The target was a DUF411 domain-containing protein from Zooshikella, or possibly one domain of it: MFTLKLFRFFAYCIFFLPFISGFAVAETESNRPQSPQVSAGQTQASNNGLQLTVYKNPSCGCCKKWMTHLNEQGIKTQAEHLDDLLAIKTQYNIPSTHRSCHTAVLTSPKNNKTYAFEGHIPAKFIKQFLENPPTHATGLAVPAMPVGSPGMEYGNEFLPYEVFLIKEDGSTTTYAQVQTLEDQY

The starting design was a 67-residue minibinder: MSEEKIYGIMEGFGKDKDSIVKIVKNPKDSEDEFELAKEILKENKDYKLYMIAYLDDEGYYFIFIKN

Computed backbone of the complex, before any changes:
């Protein structure tokens, strides 16, 4: 396919081999110890300035449905597929009692702080939080996957749940109570 | 173990562990999280799907209570 590469470049390329092979590829990536978390947490402000990186298992269907809910409500989402989410939940200090099937993160353009959104949080609460983040807050959580939460629709079934505020010290407080399907919109 | 963590989650939702009639681990490769639950409910008309719990390093579990 590269006859030019194979014949003429082999004659010349072999002679430059000590320079090219030792330098270009591996050292550039190795010498750039930019944490993947930094790139994953840095989302572009697009359309509405809100874009979440959503860490999920590749086959999580309720996670995809939640992302659809957010996109329909004007929050852009991008999936990052991981088989094991424990490291991400630990990195963003998600309390073990408040964990769910996905962890979403966003760096706010308003204050350059990174916030975590754990679980099936209705979009309206994410928007409300980002407009006026409470002091010392690091994000929001909905523990588990309550039936009837966004992405967890199952007929007309609904389990009342709370949206929790996560604080810098690892404590949580109630941010909102969701008692009906209509409270999510 | 796994059951004790599930019981703790249920208590956060105000439900007693003694109301559980079945706990089923959801297969990891399921594209529809409710597909297995629908099958179980077809064969157990007195069951209700209460919630889906998430456990770190294990995945998620269906929790059924009496209808």
């Amino acid at each position: 396919m590269f006859t030019l590469k194979l014949f003429r470049f082999f004659a010349y390329c072999i002679f430059f081999l000590p320079f090219i092979s030792g330098f270009a590829v591996a050292e550039t990536e190795s010498n750039r110890p930019q944490s993947p978390q930094v790139s994953a947490g840095q989302t572009q402000a697009s359309n509405n300035g809100l874009q979440l990186t959503v860490y999920k298992n590749p086959s999580c269907g309720c996670c995809k449905k939640w992302m659809t809910h957010l996109n329909e409500q004007g929050i852009k989402t991008q999936a990052e597929h991981l088989d094991d989410l424990l490291a991400i939940k630990t990195q963003y200090n998600i309390p073990s009692t408040h964990r769910s099937c996905h962890t979403a993160v966003l760096t706010s353009p308003k204050n350059n702080k990174t916030y975590a959104f754990e679980g099936h949080i209705p979009a309206k609460f994410i928007k409300q939080f980002l407009e006026n983040p409470p002091t010392h807050a690091t994000g929001l959580a909905v523990p588990a996957m309550p039936v009837g939460s966004p992405g967890m629709e199952y007929g007309n079934e609904f389990l009342p749940y709370e949206v929790f505020l996560i604080k810098e010290d690892g404590s949580t407080t109630t941010y909102a109570q969701v008692q009906t399907l209509e409270d999510q919109y | 173990m796994s059951e004790e963590k599930i019981y703790g989650i249920m208590e956060g939702f105000g439900k007693d562990k003694d109301s559980i009639v079945k706990i089923v681990k959801n297969p990891k490769d399921s594209e529809d999280e409710f597909e297995l639950a629908k099958e179980i409910l077809k064969e157990n008309k007195d069951y209700k799907l209460y919630m889906i719990a998430y456990l770190d390093d294990e995945g998620y579990y269906f929790i059924f209570i009496k209808n």

The site consisted mostly of target loops. Binder strand 2 paired with the backbone of target Met145 and reached from target Val147 and Leu159 to Leu86 and Arg99. Binder helix 1 touched target Pro146, Leu159 and Tyr161, helix 2 covered target Met152 and Tyr154, and a binder loop met target Gly61 and Cys62. All structures and binding outcomes described here were computed, and none came from an assay. Each mutant was built on the running best and compared with it.

E31S+L49M+M51W changed binder Glu31, a loop residue grazing target Ser59 and Gly61, and Leu49 and Met51 of strand 2, which lay against target Val147 and Leu159, respectively. The mutant was far less likely to bind, by the model, and gave no reliable complex. Tryptophan may have been too bulky beside the paired strand, but the three changes could not be separated.

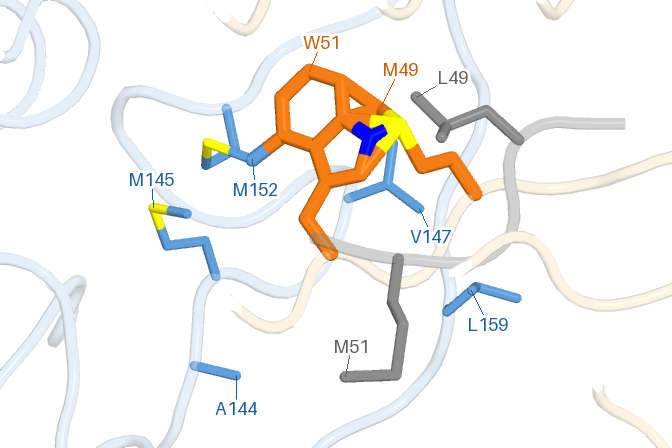
M51W and L49M near target Met145, Val147 and Leu159, with old side chains in gray, new ones in orange and target residues in blue. In every panel, a dashed line is a polar contact in that particular model; the text follows the consensus of the predictions, so the two can differ.

F34D+D56K replaced Phe34 of helix 2, which covered target Met152 and Tyr154, and Asp56 of strand 2, which touched target Leu86 and formed a salt bridge with Arg99. The pair was predicted to be severely damaging, and the binder could not be placed with confidence. Both changes were plausible causes: one put a charge against a hydrophobic patch, and the other set lysine opposite arginine.

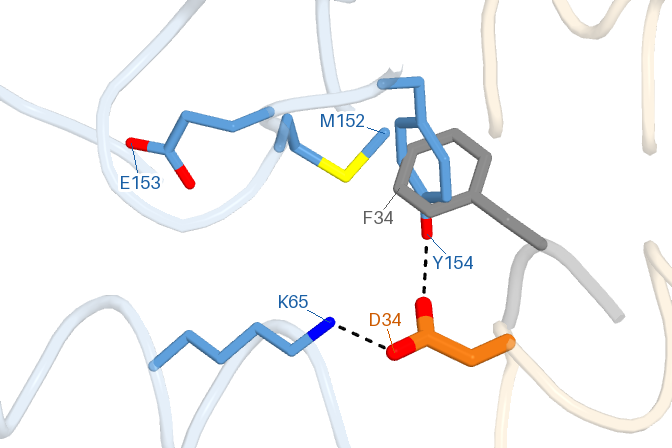
F34D near target Met152, Glu153 and Tyr154.

E31L+E33V removed two loop carboxylates. Glu31 had only brushed the target, whereas Glu33 hydrogen-bonded to the backbone of target Gly61 and Cys62. Predicted binding was reduced. The binder shifted, Val33 merely grazed target Met152, and binder Phe13 and Tyr54 lost some packing. Valine's side chain cannot form hydrogen bonds, so the loop had probably lost an anchor.

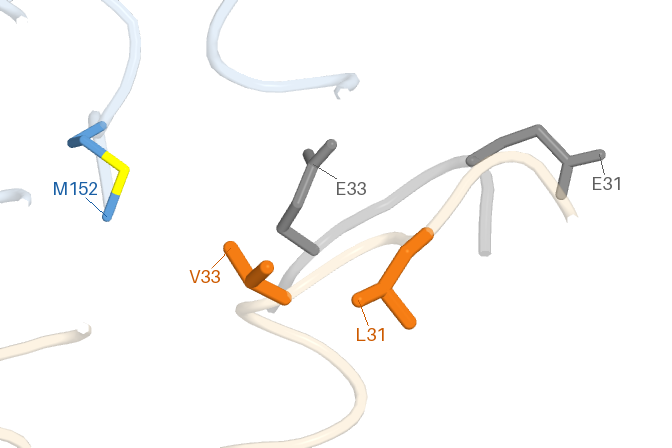
E33V and E31L with target Met152, the old binder laid onto the new pose.

K38Q+Y54T altered Lys38 of helix 2, which rested on target Tyr154, and Tyr54 of strand 2, which spanned target Lys89, Arg99, Ser100, Cys101 and Met145. The mutant underperformed in silico. Gln38 added a hydrogen bond to target Tyr154, but Thr54 reached only target Cys101 and Met145. Losing the broad aromatic surface likely outweighed the new bond.

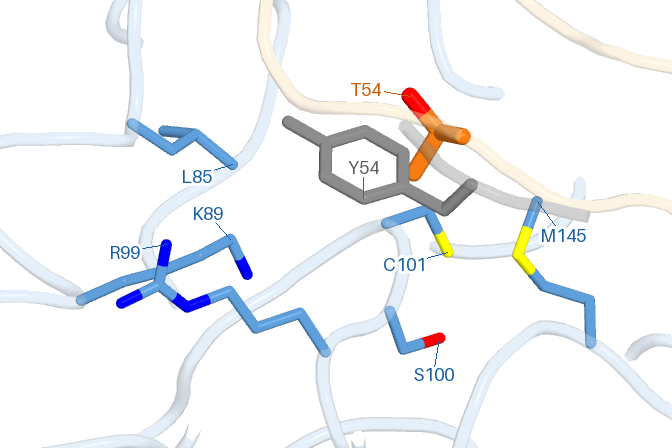
Y54T among target Lys89, Arg99, Ser100, Cys101 and Met145.

G12L+N67K changed Gly12 in helix 1 and the C-terminal Asn67, neither of which had a stable target contact. Predicted binding was greatly improved, and this mutant became the running best. Leu12 nestled against target Thr97, His98, Pro143 and Phe164, and binder Tyr50 gained a backbone hydrogen bond to target Val147. Because Lys67 stayed clear of the target, the likelier cause was leucine filling a vacant, largely hydrophobic pocket, perhaps while also stabilizing the helix.

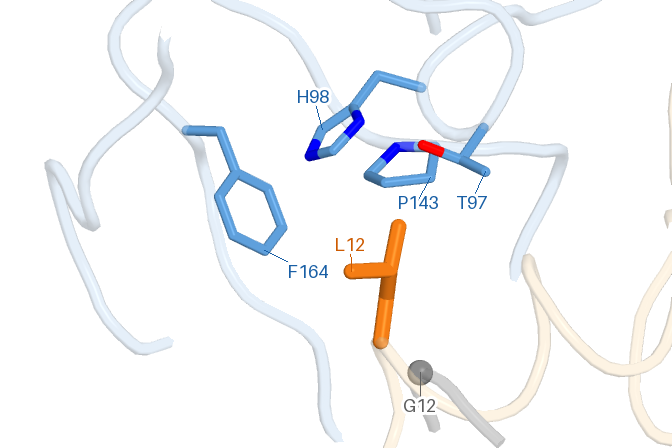
G12L with target Thr97, His98, Pro143 and Phe164.

E31R+E33G+I52R involved Glu31 at the rim, Glu33, then bonded to the backbone of target Cys62, and Ile52 of strand 2, which paired with target Met145 and packed against it and Met152. The combination was expected to hurt. Arg31 remained peripheral, Gly33 made no lasting contact, and Arg52 kept the backbone bond but lost target Met152. The missing loop anchor and a charge beside the methionines may both have contributed.

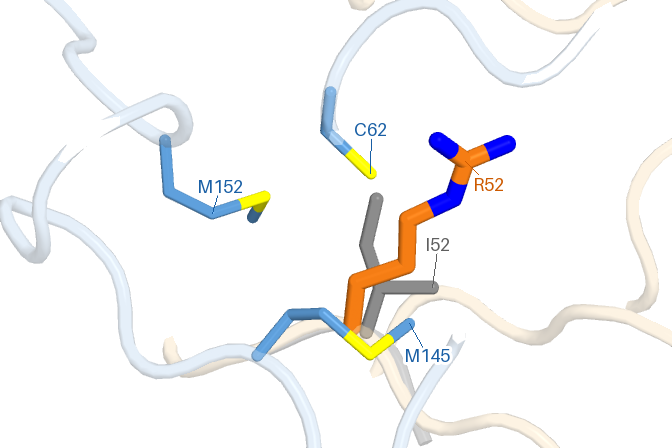
I52R near target Cys62, Met145 and Met152.

Y50F+I52V+D56Q lay entirely in strand 2. Tyr50 had bonded to the backbone of target Val147 and touched Leu159, Ile52 had contacted both target methionines, and Asp56 had paired with target Arg99. By the model, the mutant was less likely to bind. Val52 retained its contacts, but Phe50 lacked the backbone bond, and Gln56 traded the salt bridge for a hydrogen bond to target Asp84. That neutral bond was probably a poor substitute for the two lost interactions.

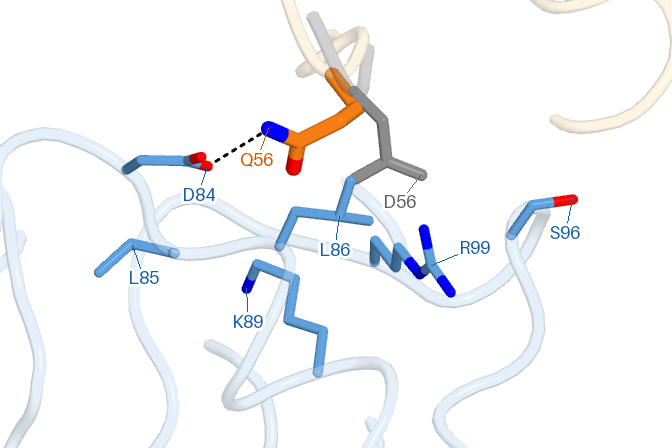
D56Q near target Asp84, Leu86 and Arg99.

G8T+Y50W enlarged Gly8 of helix 1, which skimmed target Thr97, and Tyr50, which met target Val147 and Leu159. The changes were predicted to be damaging. Thr8 packed against target Thr97 and Trp50 kept the tyrosine's contacts, but binder Ile9, Leu12 and Phe13 lost target Thr97, Phe164 and Leu159, respectively. The large indole or the β-branched threonine may have unsettled helix 1.

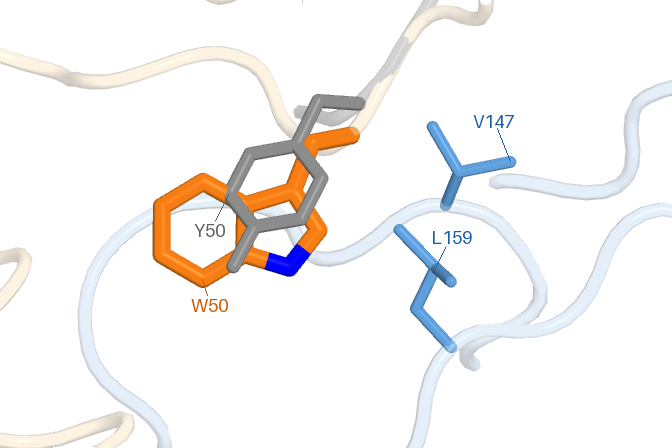
Y50W beside target Val147 and Leu159.

K5L+G8E changed two positions in helix 1: Lys5, with no persistent target contact, and Gly8, at the edge of target Thr97. Predicted binding was essentially unchanged, and the running best was retained. Leu5 lay against target Ser96 and Thr97, and Glu8 also reached Thr97. These peripheral contacts apparently added little, or their effects cancelled.

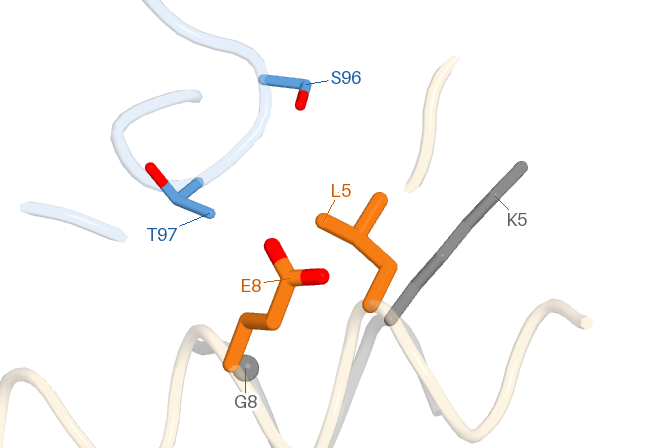
K5L and G8E beside target Ser96 and Thr97.

F34L+Y50A+M51V shortened Phe34, over target Met152 and Tyr154, and Tyr50 and Met51, both against target Leu159. The mutant outperformed the running best in silico and replaced it. Leu34 held both contacts, Ala50 kept the backbone bond to target Val147, and Val51 now packed against target Ala144 and Pro146. Smaller side chains may have let the strand sit closer, and valine suits β-structure, although no single change could be credited.

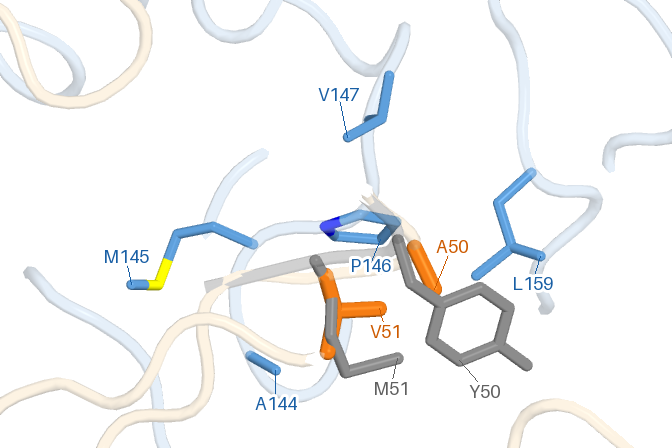
M51V and Y50A near target Ala144, Pro146, Val147 and Leu159.

K5L+K38R combined changes at the non-contacting Lys5 and at Lys38, which leaned on target Tyr154. The pair was predicted to be tolerated, without a gain, and was not kept. Leu5 again met target Ser96 and Thr97, and Arg38 stayed on target Tyr154. Either long, basic side chain seemed able to lie along that ring.

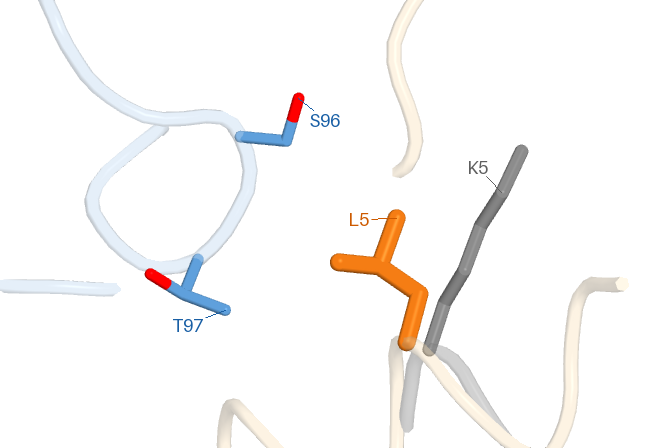
K5L, from K5L+K38R, beside target Ser96 and Thr97.

K5L+F62A changed Lys5 together with Phe62 of strand 3; neither made steady contact with the target. This mutant was more likely to bind, by the model, and became the running best. Leu5 made the same contacts as before and Ala62 made none. Elsewhere, binder Tyr60 gained a hydrogen bond to target Asn57, Glu33 and Tyr54 gained packing, and Leu34 lost target Tyr154. Since K5L had twice appeared without benefit, F62A was implicated, possibly through repacking within the binder. Direct contacts did not explain the gain.

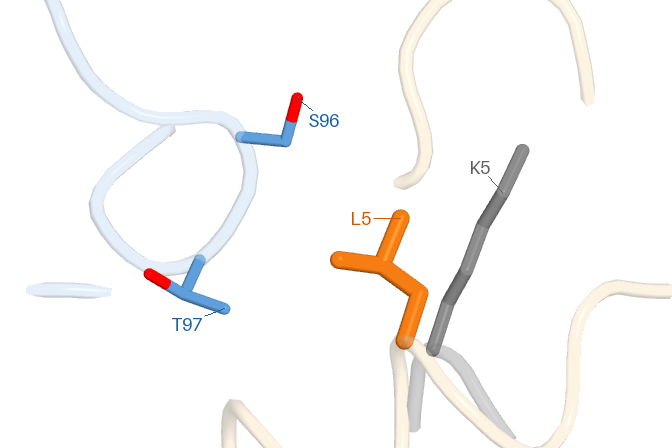
K5L, from K5L+F62A, beside target Ser96 and Thr97.

I52F+Y54S changed Ile52, on target Met145 and Met152, and Tyr54, on target Lys89 and Arg99 through Cys101. Predicted binding was reduced. Phe52 preserved the isoleucine's contacts, but Ser54 hardly reached the target, and binder Tyr60 lost its hydrogen bond. As with threonine earlier, a small hydroxyl side chain at position 54 probably left too much surface uncovered.

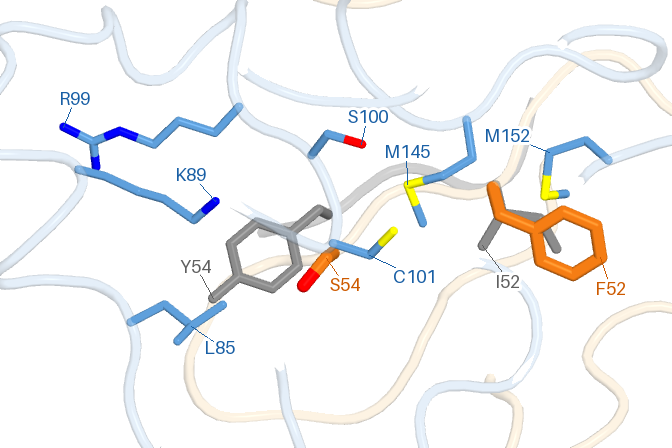
Y54S and I52F near target Lys89, Arg99, Cys101, Met145 and Met152.

L5V+F13V+E31D shortened Leu5, on target Ser96 and Thr97; Phe13 of helix 1, on target Pro143, Pro146, Leu159 and Tyr161; and Glu31, on target Ser59. The changes were expected to hurt. Val5 and Asp31 only skimmed the surface, and Val13 retained target Leu159 alone. The likeliest cause was the loss of the phenyl ring, which had fitted among the target's proline and tyrosine rings.

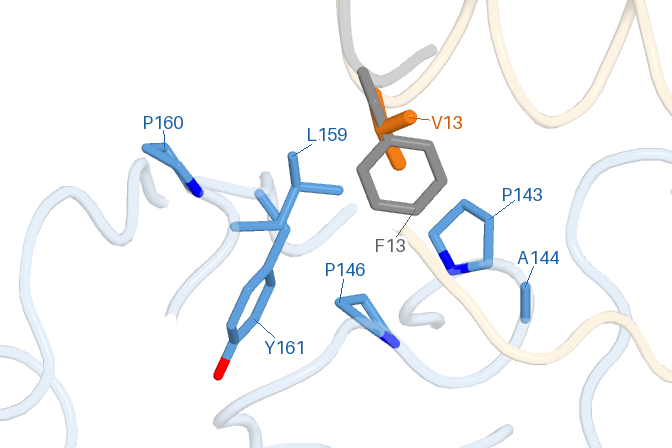
F13V near target Pro143, Pro146, Leu159 and Tyr161.

G8L+Y60W changed Gly8, next to target Thr97, and Tyr60 of strand 3, which bonded to target Asn57 and touched Cys101 and Met145. The mutant performed about as well as the running best in silico and was not adopted. Leu8 packed against target Thr97, while Trp60 gave up the hydrogen bond and added target Cys60 to its contacts. The extra packing may have offset the lost bond.

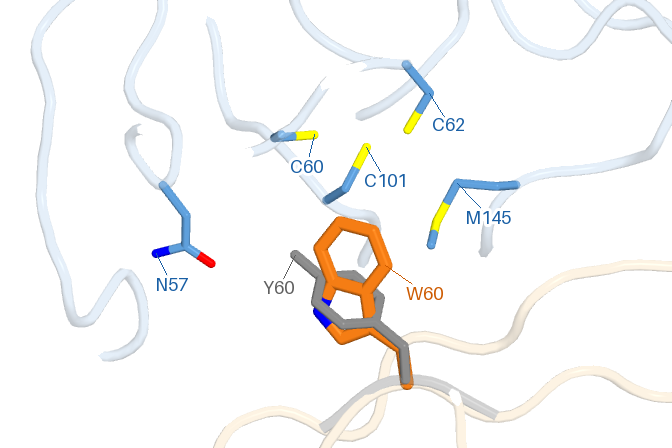
Y60W near target Asn57, Cys60, Cys101 and Met145.

L34F+L41F+I52L changed Leu34 and Leu41 of helix 2, on target Met152 and Tyr154, respectively, and Ile52, on both target methionines. The mutant underperformed in silico. Phe34 touched target Val147, Met152 and Glu153, but Phe41 lost contact, Leu52 lost target Met152, and binder Glu33 lost its hydrogen bond to target Cys62. A new salt bridge from binder Glu35 to target Lys65 evidently did not compensate. The two added rings may have displaced helix 2 and the preceding loop.

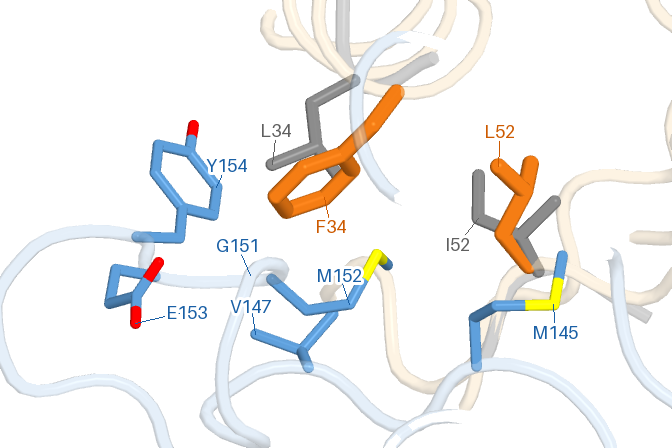
L34F and I52L near target Met145, Val147, Met152 and Glu153.

The best design overall carried K5L+G12L+F34L+Y50A+M51V+F62A+N67K. It had a confidently modelled interface and was predicted to be far more likely to bind than the starting design. Its sequence was: MSEELIYGIMELFGKDKDSIVKIVKNPKDSEDELELAKEILKENKDYKLAVIAYLDDEGYYAIFIKK

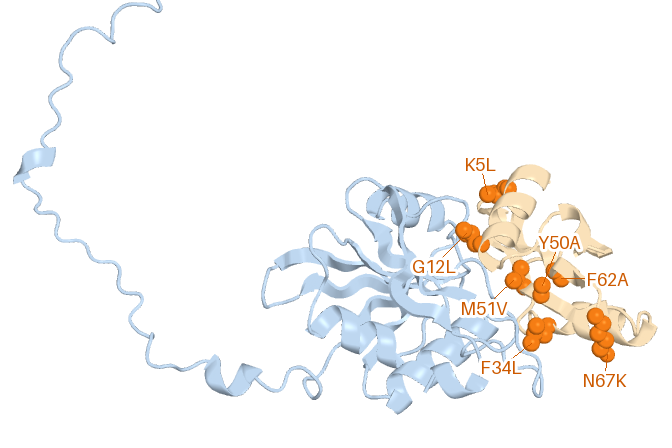
The final complex, with the target in pale blue, the binder in pale orange and side chains that differ from the start as orange spheres.

The predictions favored a binder strand paired with the backbone of target Met145 and Val147, carrying small side chains at positions 50 and 51 (Ala, Val) and isoleucine at 52 against target Met145 and Met152. Helix 1 did best with leucine at 12, in the pocket of target Thr97, His98, Pro143 and Phe164, and phenylalanine at 13, against target Pro146 and Tyr161. Also favored were leucines at binder 34 and 41 over target Met152 and Tyr154, a broad aromatic at 54 across target Arg99 to Cys101, and acids at 33 and 56 for the target Gly61–Cys62 backbone and Arg99, respectively. Alanine at binder 62 accompanied a predicted gain without touching the target, and positions 5, 8, 38 and 60 allowed some variation.

Although changes were never tested singly, the predictions argued against tryptophan at binder 50 or 51, charges at 34 or 52, added bulk at 34 and 41, short side chains at 13 or 54, and loss of either anchoring acid.